# A minibinder against a DUF4406 domain-containing protein

The target is a DUF4406 domain-containing protein, with this sequence: MKSKLLIGVVGYCPPTKFDIHLANKMINEAYDIIEKKFPETPKMVVSGLTNVGVLKIAYEQAILRKWSTKGVACSLANNYPLFPVDEQIIIGDNWGDESEEFLLNLDCMIRIGMGDQSIRECNIIREKGLPTFEYNLPAL

The binder starts from this sequence: SLTLEEKATIILPKVAALVERLLKEGVTNVQKLQRKGIEALVDEFPDTEPEDHSILADAVIKEVNKVVKRFRQQ

Computed backbone of the complex, before any changes:
């Protein structure tokens, strides 16, 4: 039995720019839906570790809800500010080396924006029959 | 309601004191100290708007780093 519901979040990171206010609304809408659907299960947000872009919003909004946080990334993440997550996994030295581990145990996924990798990873979760919450936030 | 600057004036000294206490108690992992600082921020101002929270959280992280650096230089 899983002790926590694992919520994956993918989305834009630097240098891609986006409307921060709109991204906050999209993330919080998805989080609200998940809370209503699973009101009793503790939640953990799983994302790419860096304290930038969409990932920053996802982690910050998780903390405000008293949810746990986890980061899965390759060693290149150390070139960016890191979010102080509860659990961290560093796998490999190239972007993408971490993807299999990132996806492994997710219960659902939130996609913010239309990056190719974000779309591919979200499709993998959807193809497993798991809930996805997909928002086509335009890049600026 | 308090302005962003007023909230920072309240929370940053509290975070500094918390981190100093934790360091003296032997908690030296910077990431854990940053997490504790952010938790203190959420406890103090749970209703802060997302964009304002993001600014305050960045300031908290910077304050934790300053306190750790100062402690290590002693």
């Amino acid at each position: 039995m899983k002790s926590k519901l694992l919520i994956g979040v993918v989305g834009y990171c630097p240098p891609t720019k986006f409307d921060i206010h709109l991204a906050n609304k999209m993330i919080n809408e998805a989080y609200d839906i998940i809370e209503k659907k699973f009101p009793e299960t503790p939640k953990m947000v799983v994302s790419g570790l860096t304290n930038v872009g969409v990932l920053k919003i996802a982690y910050e909004q998780a903390i405000l809800r008293k949810w746990s946080t986890k980061g899965v990334a390759c060693s290149l993440a150390n070139n960016y500010p890191l979010f102080p997550v509860d659990e961290q996994i560093i796998i490999g030295d190239n972007w993408g080396d971490e993807s299999e581990e990132f996806l492994l145990n997710l219960d659902c996924m939130i996609r913010i924006g239309m990056g190719d990798q974000s779309i591919r990873e979200c499709n993998i979760i959807r193809e497993k029959g798991l809930p996805t919450f997909e928002y086509n936030l335009p890049a600026l | 309601s308090l302005t962003l600057e007023e909230k920072a004036t309240i929370i940053l000294p509290k975070v500094a004191a918390l981190v100093e206490r934790l360091l003296k108690e032997g908690v030296t992992n910077v990431q854990k100290l940053q997490r504790k600082g952010i938790e203190a921020l959420v406890d103090e101002f749970p209703d802060t708007e997302p964009e304002d929270h993001s600014i305050l959280a960045d300031a908290v992280i910077k304050e934790v780093n300053k306190v750790v650096k100062r402690f290590r230089q002693q």

Every structure and binding effect here is computed, so however plausible it looks, it is a prediction and not a measurement.

## The binder's first and second helices

We begin with Arg21Lys, in the binder's first helix, and predicted affinity is essentially unchanged. Neither arginine nor lysine makes a steady contact with the target, and the substitution preserves the positive charge, so the interface has little reason to respond. The starting design remains the current lead.

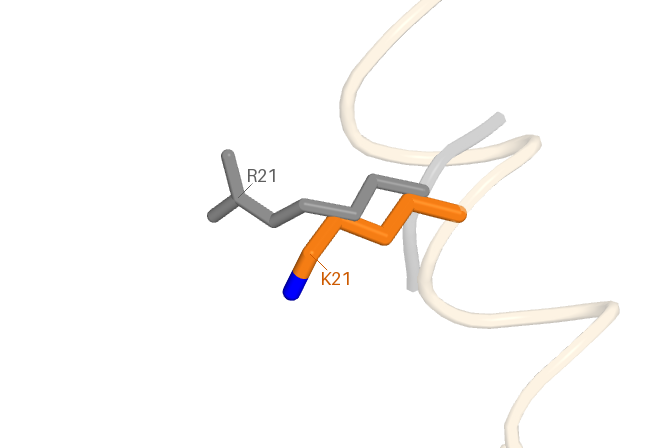
Close-up of Arg21Lys, with the old side chain in gray and the new one in orange; target residues, blue in these views, are too distant to appear. In every panel, a dashed line is a polar contact in that particular model; the text goes by what most predictions agree on, which may be fewer bonds.

Gln31Trp, in the second helix, is predicted to weaken binding. The glutamine rests against the target's Pro84 and forms a hydrogen bond with its Gln88. Tryptophan keeps the proline contact and reaches Phe83, but the hydrogen bond is gone. The extra nonpolar surface apparently does not make up for the smaller, polar side chain, and we keep glutamine.

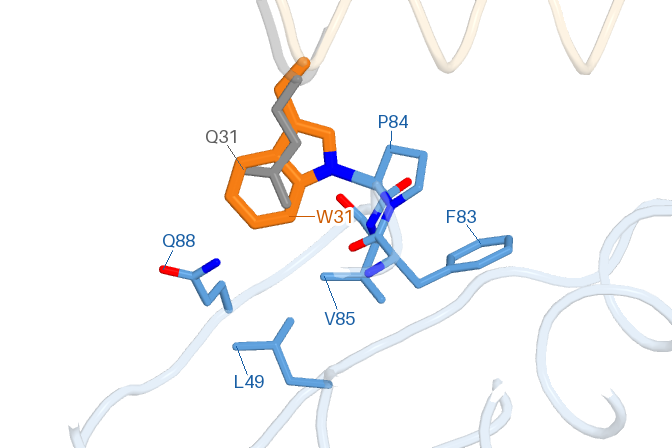
Gln31Trp with target residues Leu49, Phe83, Pro84, Val85 and Gln88.

One turn along that helix, Arg35Met leaves predicted affinity about where it was. Arginine lies against the target's Asp86 and forms a salt bridge with it. Methionine gives that up and settles against the target's Ile63, Phe83 and Pro84. This looks like an even trade of charge pairing for hydrophobic packing. With nothing gained overall, arginine stays.

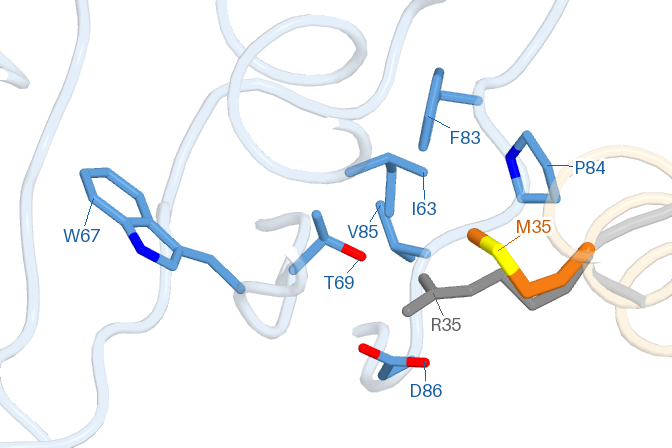
Arg35Met with target residues Ile63, Trp67, Thr69, Phe83, Pro84, Val85 and Asp86.

Farther along the second helix, Val42Leu is computed to be unfavorable. Valine sits against the target's Leu64, whereas leucine, despite being larger, only grazes Ile63 and Leu64. Nearby, the binder's Asp43 loses its salt bridge to the target's Lys66, its His53 comes away from Glu60, and its Pro50 shifts from Gln61 to Leu64. Leucine's shape seems to fit poorly and unsettle its neighbors, so we drop it.

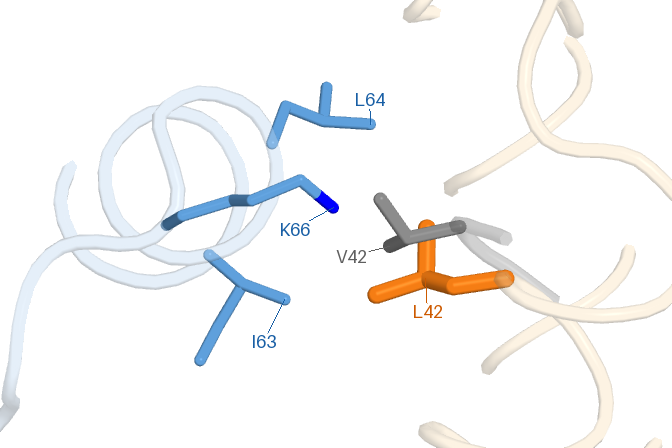
Val42Leu with target residues Ile63, Leu64 and Lys66.

With Gln34Arg, also in the second helix, predicted affinity rises. Both side chains lie against the target's Pro84, so the direct contact does not explain the difference. The binder's Gln31 does gain a hydrogen bond to the backbone of the target's Leu82, which may reflect a small adjustment against that loop. This candidate becomes the current lead.

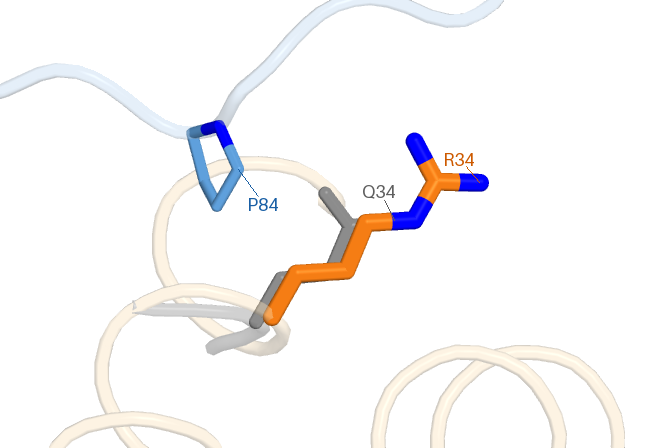
Gln34Arg with the target's Pro84.

At the same position, Arg34Lys is predicted to diminish binding sharply. Lysine still touches the target's Pro84. The binder's Gln31 loses hydrogen bonds to the backbone of the target's Leu82 and Phe83, while its Arg35 gains one to the backbone of Val85. These shifts do not clearly account for so large an effect. Since lysine is also cationic, positive charge alone cannot be what arginine offers here. We keep Arg34.

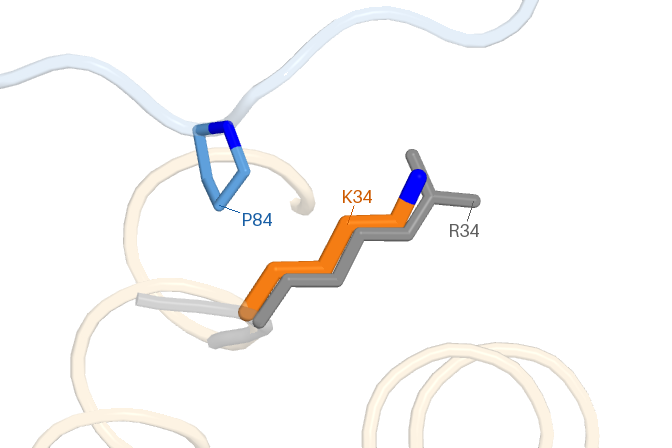
Arg34Lys with the target's Pro84.

## Around the target's Glu60, Ile63 and Leu64

Moving to the binder's third helix, His53Arg is predicted to strengthen binding. Histidine rests on the target's Glu60 and Leu64. Arginine stays against Glu60, forms a salt bridge with it, and adds a hydrogen bond to the target's Asn24. Its length and charged tip, able to donate several hydrogen bonds, plausibly suit this pair of polar partners.

Elsewhere, the binder's Arg35 gains contacts with the target's Val85 and Asp86, and its Pro50 leaves Gln61. The binder's Gln31 also loses its bonds to the backbone of Leu82 and Phe83, so those appear dispensable. Arg53 joins Arg34 in the current lead.

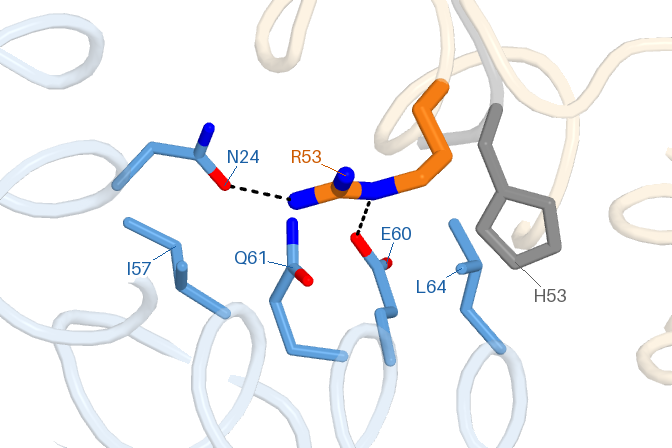
His53Arg with target residues Asn24, Ile57, Glu60, Gln61 and Leu64.

Back in the second helix, Glu39Tyr makes predicted affinity fall. Glutamate and tyrosine both lie against the target's Ile63, so the ring finds no new partner. The binder's Arg53 picks up the target's Leu64, while its Pro50 loses Ile20. The contacts offer no clear cause, though the extra bulk may be awkward here. Glutamate stays.

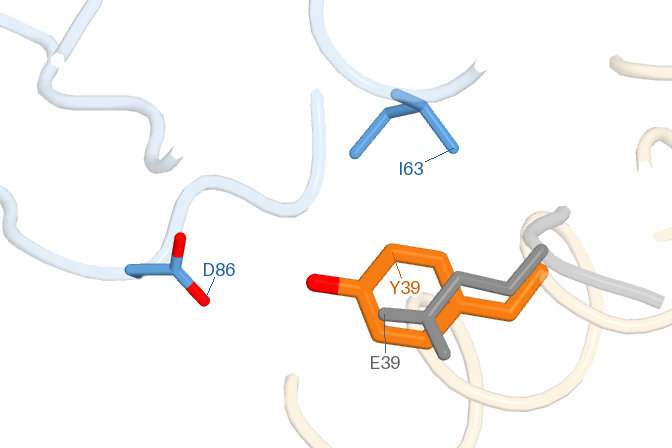
Glu39Tyr with target residues Ile63 and Asp86.

Pro46Met, in the loop between the binder's second and third helices, is computed to be strongly unfavorable. Either residue only brushes the target's Leu64, and the contacts do not explain the result. Proline restricts backbone motion, so one possibility is that it helps the loop position the two helices. We retain it.

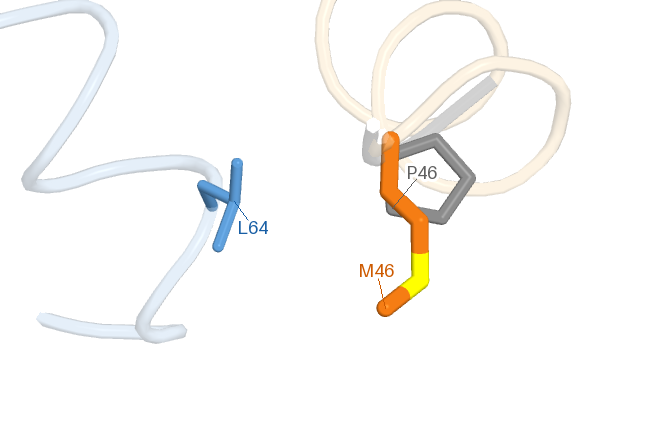
Pro46Met with the target's Leu64.

Returning to the binder's position 42, Val42Phe is predicted to boost binding. In the current lead, valine contacts the target's Ile63 and Leu64. Phenylalanine covers both and extends to Glu60. The binder's Arg53 gains contact with Leu64 and its Ser54 forms a hydrogen bond to Glu60, while its Glu39 and Pro50 loosen from Ile63 and Ile20, respectively.

Remember that leucine lowered predicted affinity, so simply enlarging the side chain is not enough. The likelier explanation is that a broad, flat ring fits this stretch of the target's helix. We carry Phe42 forward.

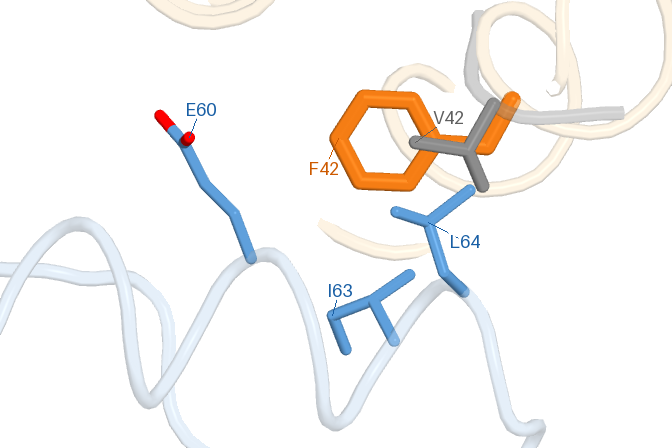
Val42Phe with target residues Glu60, Ile63 and Leu64.

## The binder's first loop and third helix

Val27Ile, in the loop after the binder's first helix, has no appreciable effect on predicted affinity. Both residues are branched and hydrophobic, and neither makes lasting contact with the target. The added carbon has nothing to engage across the interface, and the current lead stands.

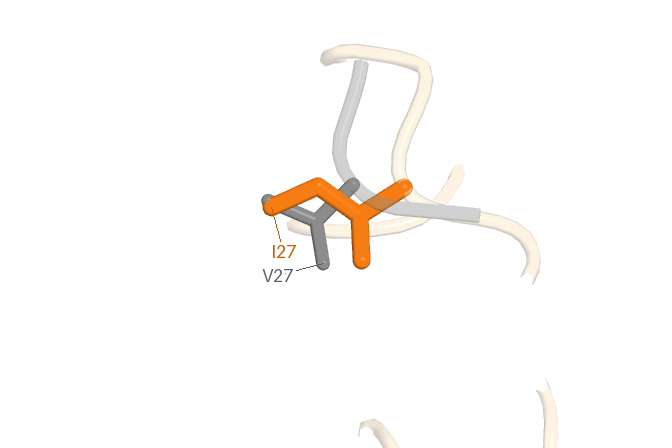
Close-up of Val27Ile, with no target residue near enough to be drawn.

For Ala57Val, in the third helix, predicted affinity is higher. Alanine hardly reaches the target's Glu60, whereas valine packs against it, presumably filling a small gap. Even a charged residue like glutamate has a hydrocarbon stem that a nonpolar neighbor can cover.

Other contacts move too. The backbone of the binder's Ser54 gains a hydrogen bond to the target's Lys56, and its Glu51 comes away from His21. The binder's Arg35 trades its Val85 backbone bond and its packing on Asp86 for contact with Ile63 and a bond to the backbone of Trp67. Val57 becomes part of the current lead.

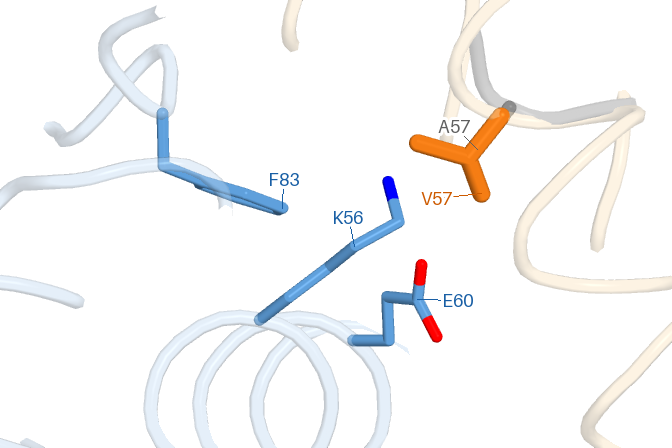
Ala57Val with target residues Lys56, Glu60 and Phe83.

## Along the binder's second helix

Glu39Gln is computed to be roughly neutral. The glutamate now only skims the target's Ile63, and glutamine does little more, grazing Ile63 and Lys66. The binder's Arg35 swings from the target's Ile63 and Trp67 toward Pro84 and Val85. Taken with the tyrosine candidate, this suggests that size matters more than charge at position 39. We stay with glutamate.

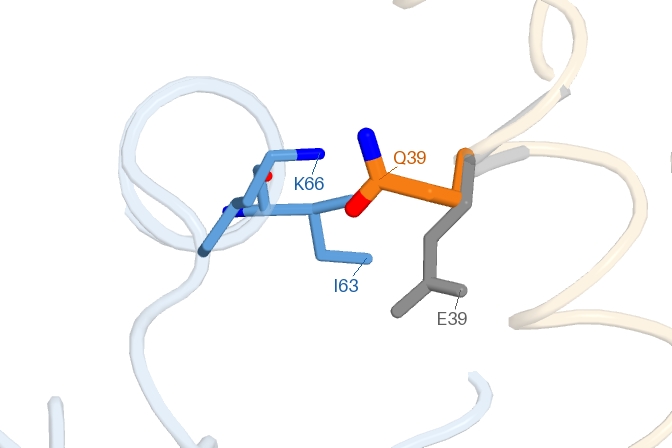
Glu39Gln with target residues Ile63 and Lys66.

Arg34Gln restores the starting residue, and predicted affinity holds about steady. Both side chains rest on the target's Pro84, and no other contact changes. Arginine's earlier advantage is no longer evident, perhaps because the later substitutions now secure the interface. The value of a substitution can depend on the rest of the sequence. The current lead keeps Arg34.

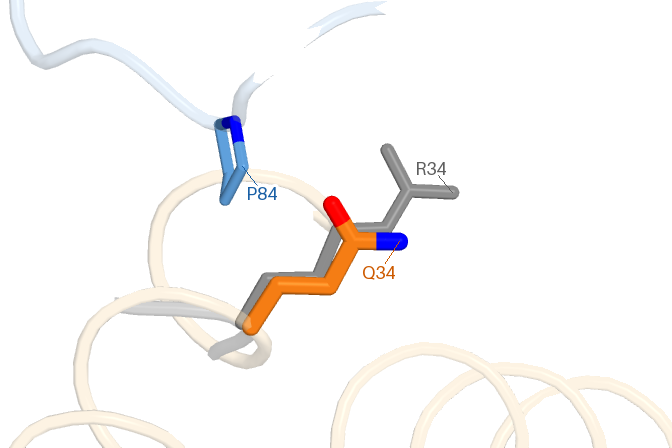
Arg34Gln with the target's Pro84.

Phe42Val also restores a starting residue, and it is predicted to weaken binding. Valine holds on to the target's Ile63 and Leu64 but cannot reach Glu60. The binder's Ile38 gains a contact with the target's Phe83, which apparently does not compensate. The ring's advantage thus shows up in both directions, and phenylalanine stays.

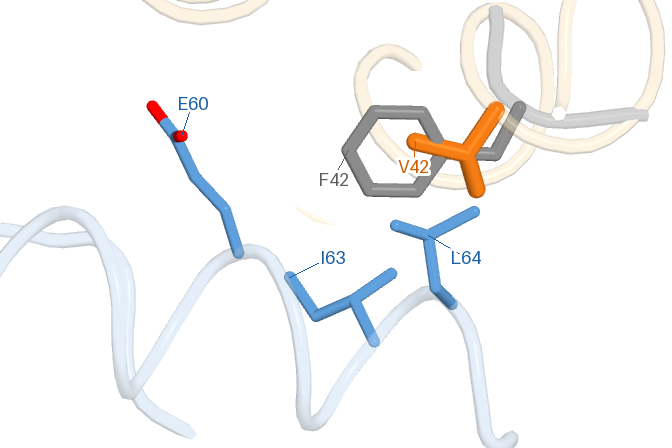
Phe42Val with target residues Glu60, Ile63 and Leu64.

With Phe42Glu, predicted affinity falls steeply. Phenylalanine spans the target's Glu60, Ile63 and Leu64, but the glutamate candidate yields no reliable bound arrangement, so we cannot describe its contacts. Chemically, it would put a negative charge against two hydrophobic side chains and close to another carboxylate, a likely mismatch on both counts. We discard it.

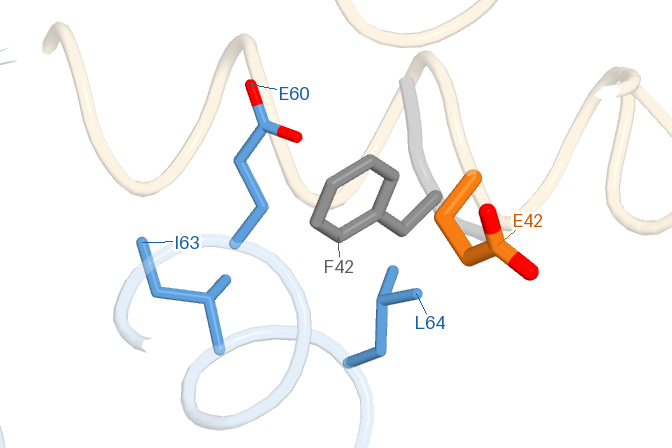
Phe42Glu with target residues Glu60, Ile63 and Leu64.

## Near the target's His21 and Asn24

In the binder's third helix, Arg53Ile gives a much lower predicted affinity. Arginine bonds to the target's Asn24, pairs with Glu60, and lies along both Glu60 and Leu64. Isoleucine keeps only the packing against Glu60, and the backbone of the binder's Ser54 loses its hydrogen bond to Lys56. As in the comparison with histidine, reach and charge together seem to be what suits this site. Arginine remains.

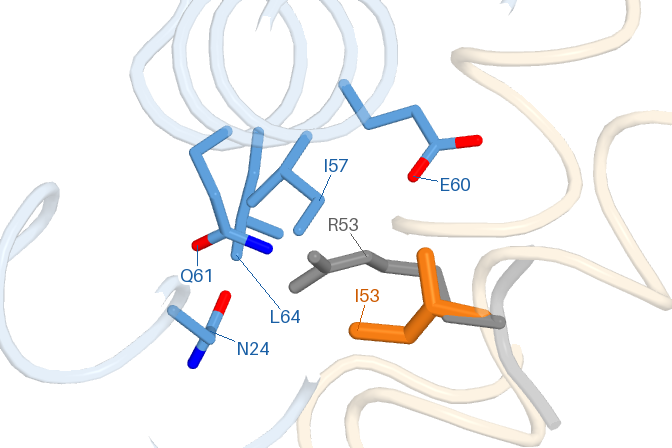
Arg53Ile with target residues Asn24, Ile57, Glu60, Gln61 and Leu64.

Glu49Asp, in the loop leading into the third helix, leaves predicted affinity much the same. Glutamate makes only glancing contact with the target's His21, while the shorter aspartate rests against it and forms a hydrogen bond. A bond at the edge of an interface may add little, since water can satisfy the same groups. The current lead is unchanged.

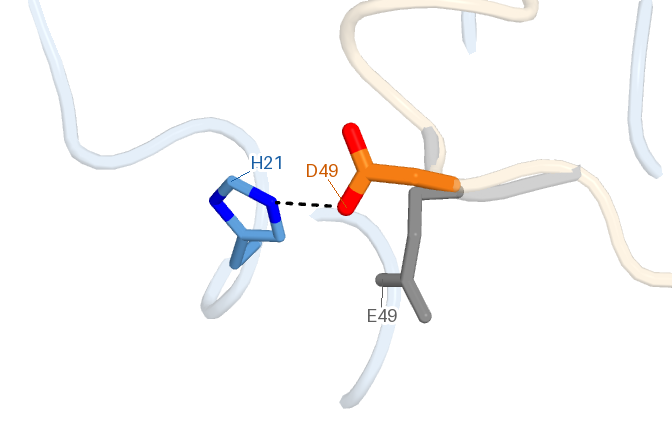
Glu49Asp with the target's His21.

## What this target asks of a binder

The best design overall carries Gln34Arg, Val42Phe, His53Arg and Ala57Val. It is predicted to bind far more strongly than the starting design, and its interface is modelled with confidence.

Its sequence is: SLTLEEKATIILPKVAALVERLLKEGVTNVQKLRRKGIEALFDEFPDTEPEDRSILVDAVIKEVNKVVKRFRQQ

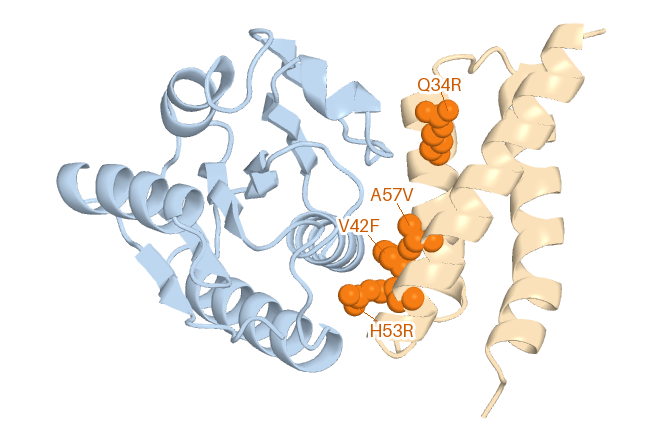
The whole final complex, with the target in pale blue, the binder in pale orange and the side chains that differ from the start as orange spheres.

The predictions favor a binder that surrounds the target's Glu60 and covers the neighboring Ile63 and Leu64. On the binder, that means an aromatic ring at position 42, a long, positively charged side chain at 53 that reaches both Glu60 and Asn24, and a compact hydrophobic residue such as valine at 57.

A second patch centers on the target's Pro84, which is covered by the binder's Gln31, Arg34, Ile38 and Ile61. Glutamine is preferred to tryptophan at 31, position 34 accepts arginine or glutamine once the other substitutions are present, and 35 accepts arginine or methionine. The binder's Arg35, Asp43 and Asp58 form salt bridges with the target's Asp86, Lys66 and Lys56, respectively, although no candidate changes either aspartate.

The predictions argue most strongly against glutamate at the binder's position 42, isoleucine at 53, lysine at 34 and methionine in place of Pro46, and they also disfavor leucine at 42 and tyrosine at 39. Conservative substitutions at 21, 27 and 49 make little difference. What they favor is added surface that fits the target's helix closely, with a positive charge placed to meet its Glu60.